A small, exposed glycine in a loop is the first thing to notice on this target: with no side chain in the way, its backbone is open to a partner. The target is ThiS, the thiamine biosynthesis protein from Aquabacterium, a small sulfur carrier. Around the glycine lie a helix carrying acidic residues and a sheet edge rich in leucine. The binder is an antibody Fv, a VH and a VL domain. Everything below, structures and binding effects alike, is computed; the effects are plausible, but nobody has measured them.

Target (ThiS): MPASAGGRHPFTRQDHVMSHSDELTIHTDRGPLTLRAGSTLADAVDLVLAGTDRDPASVATAVNGGFVPRDARARHVLADGDAVLCFSPITGG

Starting antibody, the first baseline: VH: EVQLQQSGAELVKPGASVKLSCKASGYTSDDYTIYWVKQRPGQGPEWIGEIYFGDGETKFNEKFKSKATLTVDKSSSTAYIQLSSLTSEDSAVYYCSSGNEKLRFAPIFYYWGQGTTLTVSS VL: DVVMTQTPKFLLVSAGDRVTITCKASQSIYKNLAWYQQKPGQSPKLLIYYLSSRATGVPDRFTGSGYGTDFTFTISAVQAEDLAVYFCQQYRKRPFTFGGGTKLEIK

Backbone model:
């Protein structure tokens, strides 16, 4: 019954919730986004670009300040609390 | 729990205007969008347009841009659609829909009002 | 505008049957697809968004798959309460557009 059972500190929401939850929340430049556990950066980019008709190949991405190339997005699994930024290359990009 | 409560059915004459309402409750902030949808019998829904509750910014399906005007009243948490120059083609059920706070920028029609039936008849 | 072509328009099945509904988009919408259920006399209800994510409270017999332009919605074992019209909808590009619907009846 104790959801807080665990180590010396209360588990972060991420540790406890993910053992009993299918959701994670990331923080994007367009606001928070809740995804299923196991979602990738490619999934997040598709949702950030929803409604915009922009090609996922036309943006650059960073997770927690680290650049992630386009060809790595589909295998970059996201964690709860990740900061995901989508950059528009300058005009023409 | 988010709920969208729409105004009651309307019977109007051609050429008139009508204003329909959608009251939102259960949101924790003004950071959400209200979408408006038209559905005629036996047809799929059509997106009319949307209004961001936070600042009143609107976006429209070009088909409806001259037909519909969207506004919000923050003090009553109510969005409005005004339909002008009504014809029989405007007879339909009009729905409001809104996003989930966890997905707020994604234009996903998560919550739906019960719909308002508009009948335009001579 | 992105045209969503939904097939079939009508299905009559028995309880327990597997149901498959298809949507085709006239241009790529990646995974920005939602599926709705509209029971008689009711407003639409979101079942699935982002291709395969179920909305809160939606049973796991409802699933979605596909990518780009070709999408499939499946009910793995249809129940009597699933009688409804089902719609796909793309939300990649404004104007957001819906399929024409599939009416599902259970005998």
């Amino acid at each position: 019954m104790p959801a807080s059972a665990g180590g010396r500190h209360p588990f972060t929401r991420q540790d406890h919730v993910m053992s009993h939850s299918d959701e994670l929340t990331i923080h994007t430049d367009r606001g928070p986004l809740t995804l299923r556990a196991g979602s990738t950066l490619a999934d997040a980019v598709d949702l950030v670009l929803a409604g915009t008709d922009r090609d996922p190949a036309s943006v650059a991405t960073a997770v927690n300040g680290g650049f992630v190339p386009r060809d790595a997005r589909a295998r970059h699994v996201l964690a709860d609390g990740d900061a995901v930024l989508c950059f528009s290359p300058i005009t023409g990009g | 729990e988010v709920q969208l409560q729409q105004s009651g059915a309307e019977l109007v004459k051609p050429g008139a205007s009508v204003k329909l309402s959608c009251k939102a409750s259960g949101y924790t902030s003004d950071d959400y969008t209200i979408y408006w949808v038209k559905q005629r019998p036996g047809q799929g829904p059509e997106w009319i347009g949307e209004i961001y509750f936070g600042d009143g910014e609107t976006k429209f399906n070009e088909k409806f841009k001259s037909k519909a005007t969207l506004t919000v009243d923050k003090s009553s948490s109510t969005a409005y659609i005004q339909l002008s120059s009504l014809t029989s083609e405007d007879s339909a059920v009009y729905y409001c829909s809104s996003g989930n706070e966890k997905l707020r920028f994604a234009p996903i029609f998560y919550y739906w009002g019960q719909g308002t039936t508009l009948t335009v008849s001579s | 505008d992105v045209v969503m072509t939904q097939t079939p328009k009508f299905l009559l099945v028995s309880a327990g049957d597997r149901v498959t509904i298809t949507c085709k988009a006239s241009q790529s919408i990646y995974k920005n697809l939602a599926w709705y259920q509209q029971k008689p006399g009711q407003s639409p209800k979101l079942l699935i968004y982002y291709l395969s994510s179920r909305a809160t409270g939606v049973p796991d017999r409802f699933t979605g798959s596909g990518y780009g332009t070709d999408f499939t919605f499946t009910i793995s074992a249809v129940q009597a309460e699933d009688l409804a019209v089902y719609f796909c909808q793309q939300y990649r590009k404004r104007p957001f557009t819906f399929g024409g619907g599939t009416k599902l009846e259970i005998k």

Residues are numbered sequentially along each chain, not by an antibody scheme. The glycine is G51 of the target. In the starting model, VL covers it with its third loop, CDR-L3, while VL Y50 and K31 face the acidic D43 on the helix. VH reaches R30, L33 and V48 with F105.

What happens if VL R94, in CDR-L3, becomes asparagine? In the baseline, the R94 side chain hydrogen-bonds to the backbone of target G51. The mutation is R94N, which swaps a long, charged side chain for a short, neutral one.

R94N is predicted to be tolerated, with no real change, so the baseline stays. N94 makes no lasting contact with the target. The lost hydrogen bond probably matters little here because CDR-L3 holds G51 in other ways.

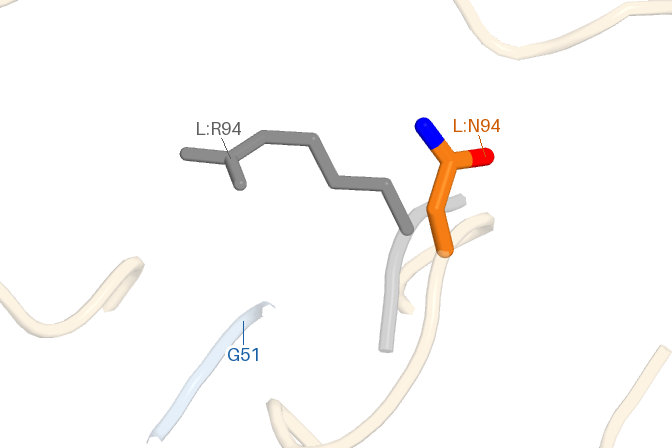
VL R94N beside target G51, with the old side chain gray, the new one orange and the target blue. Throughout, dashed lines are the polar contacts of just the one model drawn; some don't hold up in repeat predictions, and the text doesn't count them.

Two positions earlier in the same loop, does VL R92 need its charge? R92 packs against target L49, its side chain hydrogen-bonds to the backbone of R54, and its own backbone bonds to those of G51 and T52. The mutation is R92L.

Predicted binding is weaker, and R92 is kept. The model does not settle on a placement for L92, so its contacts can't be read. A likely reason is that leucine's side chain cannot form hydrogen bonds.

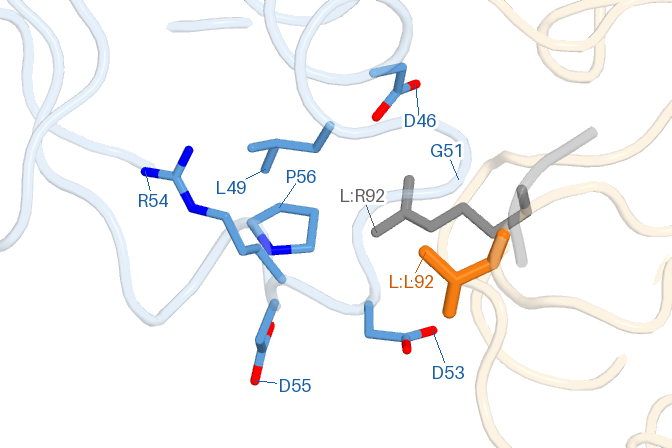
VL R92L among target residues D46, L49, G51, D53, R54, D55 and P56.

Can four positions change at once? This design combines VH P107T with VL Y30L, R92Y and F96Y. In the baseline P107 packs on target A50, Y30 packs on P56 and hydrogen-bonds to D55, R92 has the contacts just described, and F96 packs on G51.

The design is less likely to bind, by the model, and none of the four is carried forward. No reliable contacts emerge for the new residues. Losing the positive charge at 92 may contribute, but the mutations came together and the blame can't be divided.

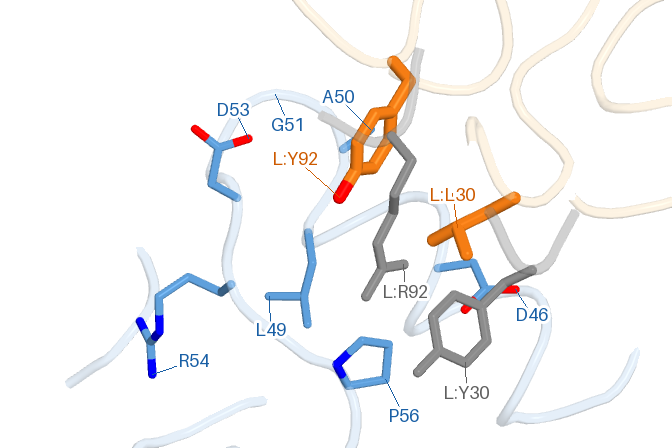
VL R92Y and Y30L with target residues D46, L49, A50, G51, D53, R54 and P56.

What if polar and charged residues go into the VH loop and the centre of the VL surface? The mutations are VH L103Q and F105D, and VL Y50R and F96Y. L103 only grazes target L33 and T34. F105 packs on R30, G31, L33 and V48. Y50, in CDR-L2, packs on D43, D46 and L47 and hydrogen-bonds to D43, including its backbone. F96 packs on G51.

The modelled interface deteriorates, so the baseline stands. Again the new residues have no dependable placement. F105D puts a charge where an aromatic ring had covered L33 and V48, a plausible part of the problem, though no single mutation is isolated.

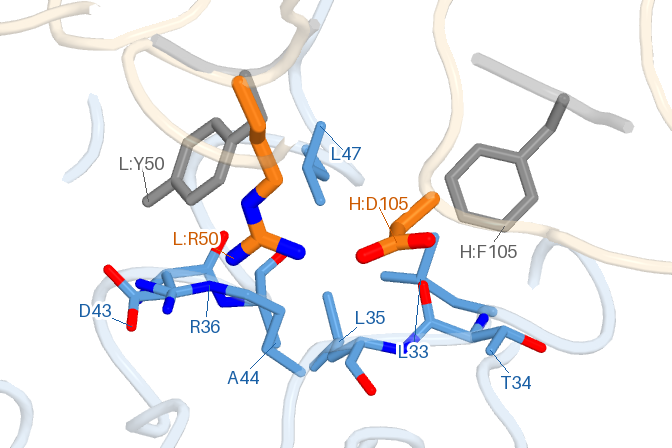
VL Y50R and VH F105D, laid onto the earlier design's pose, with target residues L33, T34, L35, R36, D43, A44 and L47.

Back to VL R92: what if the positive charge stays but the side chain changes to lysine? The mutation is R92K, and the arginine's contacts are still those with L49, G51, T52 and R54.

R92K is predicted to be advantageous, and it joins the baseline. The K92 side chain hydrogen-bonds to the backbone of L49, T52 and R54, while its own backbone keeps the bond to G51. Y30 now also packs on D55, but neighbouring K93 loses its salt bridge and packing with D53. The extra side-chain hydrogen bonds are a reasonable explanation for the gain.

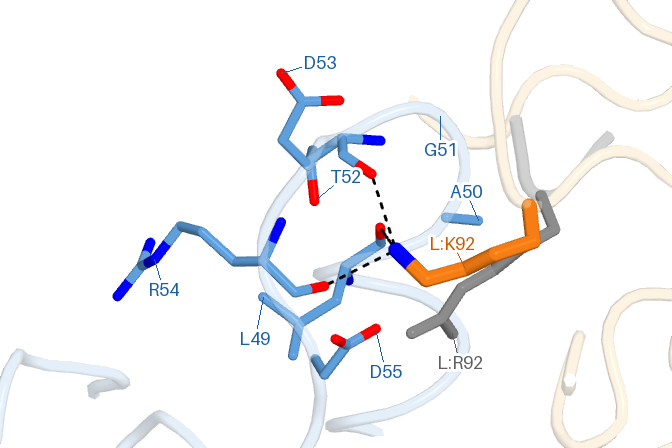
VL R92K with target residues L49, A50, G51, T52, D53, R54 and D55.

VL S53 sits in CDR-L2 and makes no lasting contact with the target. What does a large aromatic residue do there? The mutation is S53W.

Predicted binding is far stronger, and W53 is carried forward. It packs on target L35, R36 and L47. Elsewhere, VH R104 starts to pack on P32, while Y50 gives up its hydrogen bond to the backbone of D43. The likely reason is size and greasiness: tryptophan covers leucines that serine left alone.

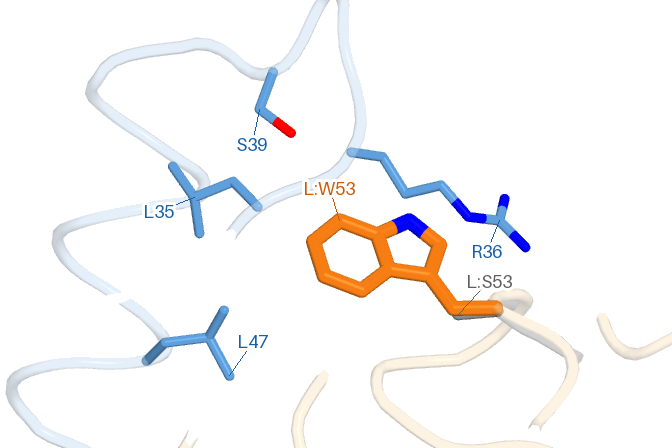
VL S53W against target residues L35, R36, S39 and L47.

Does VL K93 still need to be a lysine? In the current baseline it touches target T52 and D53 only lightly. The mutation is K93N.

The model sees practically no difference, and K93 stays. N93 gains a side-chain hydrogen bond to the backbone of T52. One such bond may simply offset the light contacts that lysine had.

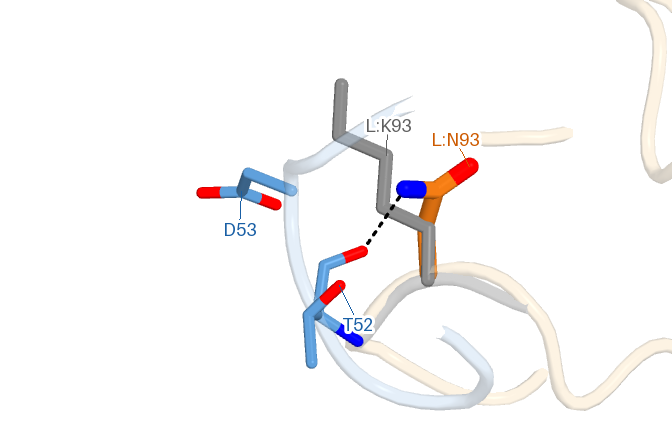
VL K93N with target residues T52 and D53.

What if VL Y30, in CDR-L1, becomes acidic? Y30 hydrogen-bonds to target D55 and packs on D55 and P56. The mutation is Y30D.

Y30D is predicted to be damaging, and the tyrosine remains. D30 lies against D46, a residue of like charge. K92 gains a salt bridge with D55 but loses its bond to the backbone of L49, and packing by VH P107 on G51 and VL N32 on A50 disappears. Repulsion between acids, plus the lost aromatic ring, probably outweighs the new salt bridge.

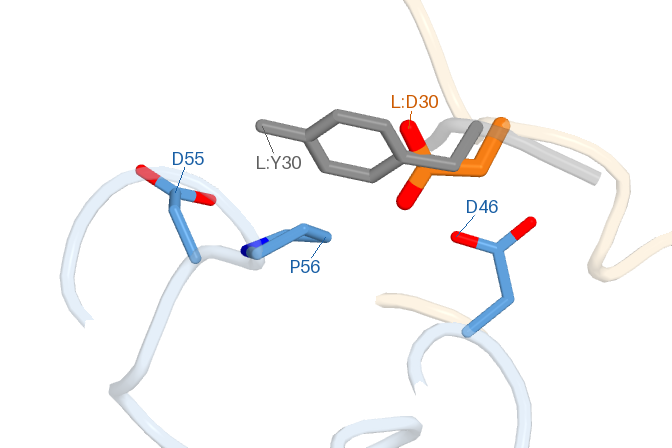
VL Y30D with target residues D46, D55 and P56.

What about a position away from the target? VH T28, in CDR-H1, has no lasting contact with it. The mutation is T28L.

The mutation is predicted to be neutral, and the baseline does not change. L28 doesn't touch the target either, which probably explains the result.

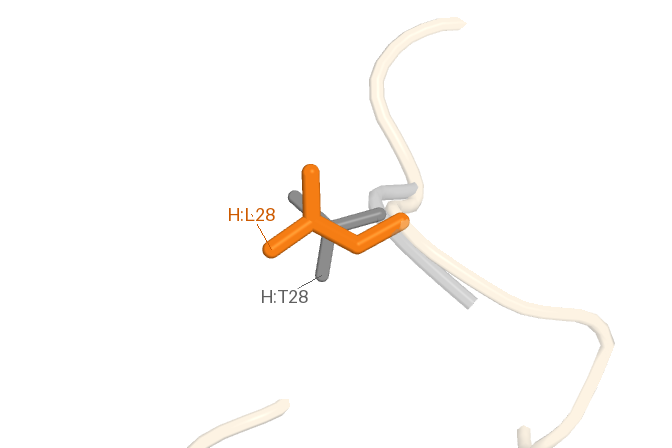
VH T28L, with no target residue close enough to be drawn.

Can another group of four work together? The mutations are VH K102Q and VL N32V, Y49D and K92R. K102 forms a salt bridge with target E23, packs on T34 and shares a backbone hydrogen bond with it. N32 packs on A50 and its side chain bonds to the backbone of D46. Y49, in the framework, has no lasting contact. K92 bonds through its side chain to the backbone of L49, T52 and R54, and through its own backbone to G51 and T52.

This design is more likely to bind, by the model, and all four mutations enter the baseline. R92 keeps the side-chain bonds and the backbone bond to G51. V32 packs on D46, as Y30 now does too. Q102 only grazes P32 and T34, D49 touches nothing, and R104 no longer packs on P32. The contacts don't explain the improvement, since more seem lost than gained, and no mutation can be given the credit.

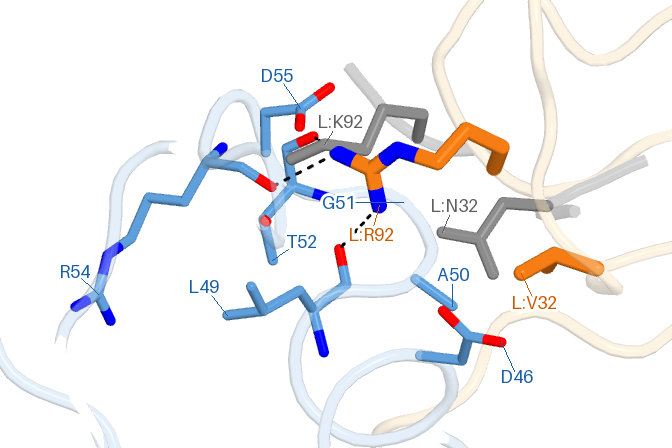
VL K92R and N32V with target residues D46, L49, A50, G51, T52, R54 and D55.

Would a greasy residue suit VL position 93? K93 now brushes G51 and T52. The mutation is K93V.

Swapping in valine leaves predicted binding about where it was, and K93 stays. V93 brushes only G51. With so little contact before or after, the side chain here seems to carry little weight.

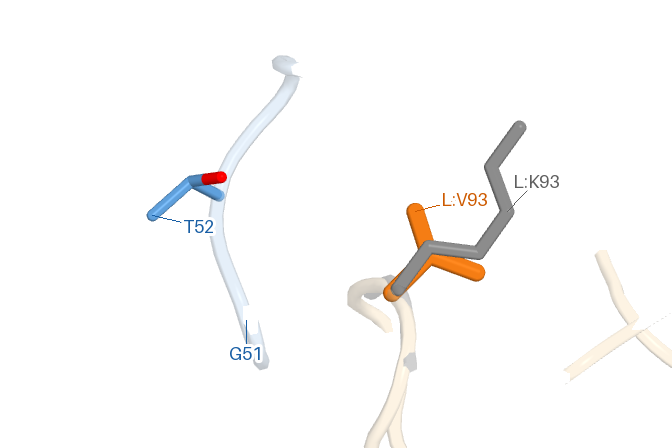
VL K93V with target residues G51 and T52.

How much does VL Y91 contribute? It sits in CDR-L3, packs on target A50 and shares a backbone hydrogen bond with G51. The mutation is Y91L.

Predicted binding is much weaker, and Y91 is kept. L91 retains the backbone bond to G51 but not the packing on A50. The whole pose shifts, and Y50 loses its hydrogen bonds to D43 and D46 and its packing on D43. Leucine is smaller and has no aromatic ring, so it probably can't fill the tyrosine's place.

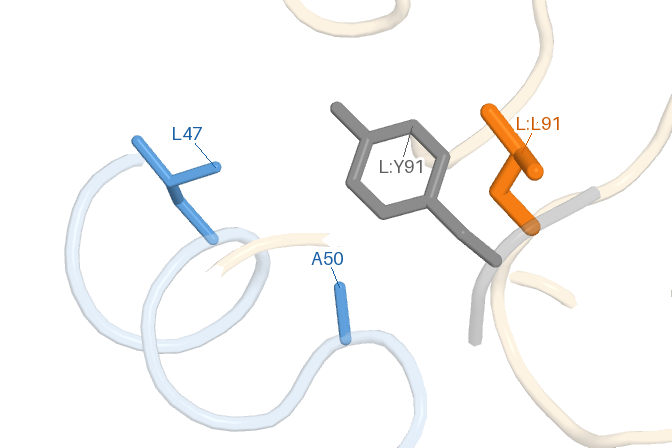
VL Y91L with target residues L47 and A50.

Does VH N100, in CDR-H3, matter? It has no lasting contact with the target. The mutation is N100T.

N100T makes no clear difference to the prediction, and the baseline holds. T100 has no lasting contact either. The pose shifts, but a swap between two small polar residues off the interface gives little reason to expect more.

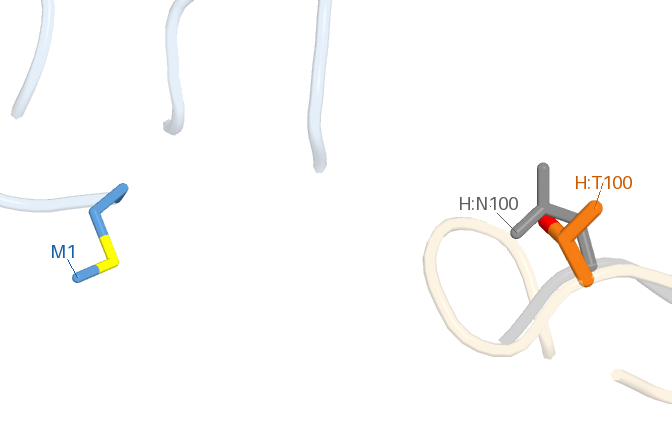
VH N100T with target residue M1.

Could an aromatic residue do more at VH 102? Q102 grazes P32 and T34. The mutation is Q102F.

Predicted binding stays level, so Q102 remains. F102 grazes only T34, and the pose shifts. The added ring apparently finds no surface to cover.

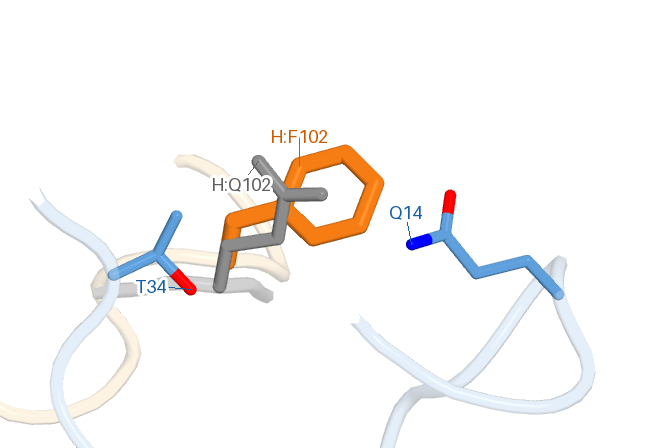
VH Q102F, the old binder laid onto the new pose, with target residues Q14 and T34.

Is lysine special at VL 31, or will another positive residue serve? K31, in CDR-L1, forms a salt bridge with target D43. The mutation is K31R.

The change is predicted to be tolerated, neither helping nor hurting, and K31 stays. R31 forms the same salt bridge, even though the pose shifts. Keeping the charge is probably what counts.

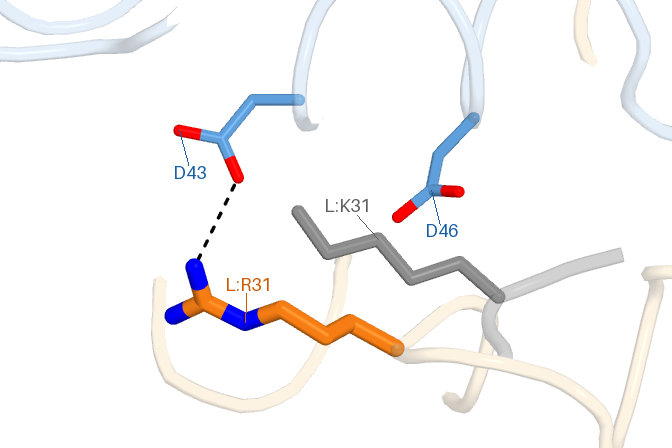
VL K31R with target residues D43 and D46.

The best design is therefore the baseline with VH K102Q and VL N32V, Y49D and S53W. Position 92 is arginine again, as at the start. By the model, it is expected to bind far better than the starting antibody.

Best design: VH: EVQLQQSGAELVKPGASVKLSCKASGYTSDDYTIYWVKQRPGQGPEWIGEIYFGDGETKFNEKFKSKATLTVDKSSSTAYIQLSSLTSEDSAVYYCSSGNEQLRFAPIFYYWGQGTTLTVSS VL: DVVMTQTPKFLLVSAGDRVTITCKASQSIYKVLAWYQQKPGQSPKLLIDYLSWRATGVPDRFTGSGYGTDFTFTISAVQAEDLAVYFCQQYRKRPFTFGGGTKLEIK

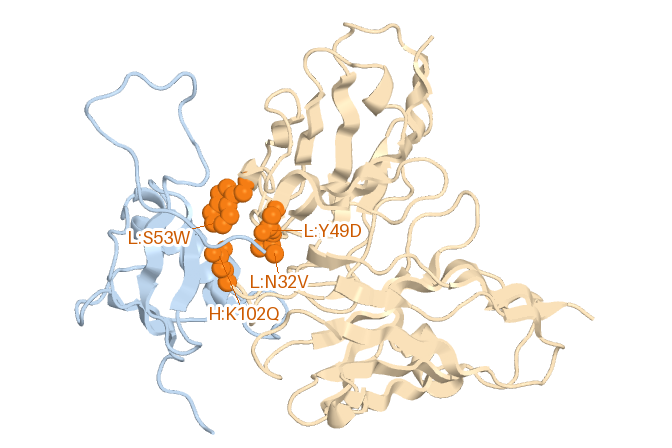
The whole complex of the best design, target pale blue and binder pale orange, with side chains that differ from the start as orange spheres.

What does this target want from a binder? The predictions favor a VL-centred interface. At VL 53, a large aromatic side chain covers L35 and L47, the clearest gain seen. At 91, keep the tyrosine; leucine is strongly disfavored. At 92, use a long, positively charged side chain that can reach the backbone around G51. Leucine is disfavored there, and tyrosine did poorly within a group. Lysine beat arginine at first, but arginine returned in a group that did better, so the choice between them stays open.

At VL 30, tyrosine suits D55 and P56, while an acid so near D46 is best avoided. At 31, either positive residue can pair with D43. VL Y50 and F96 and VH F105 make substantial contacts and look worth keeping, but they were changed only in groups, so their individual weight is unproven. VL 93 and 94 and VH 28, 100 and 102 tolerate the single changes tried, which makes them better places to adjust other properties than to seek affinity.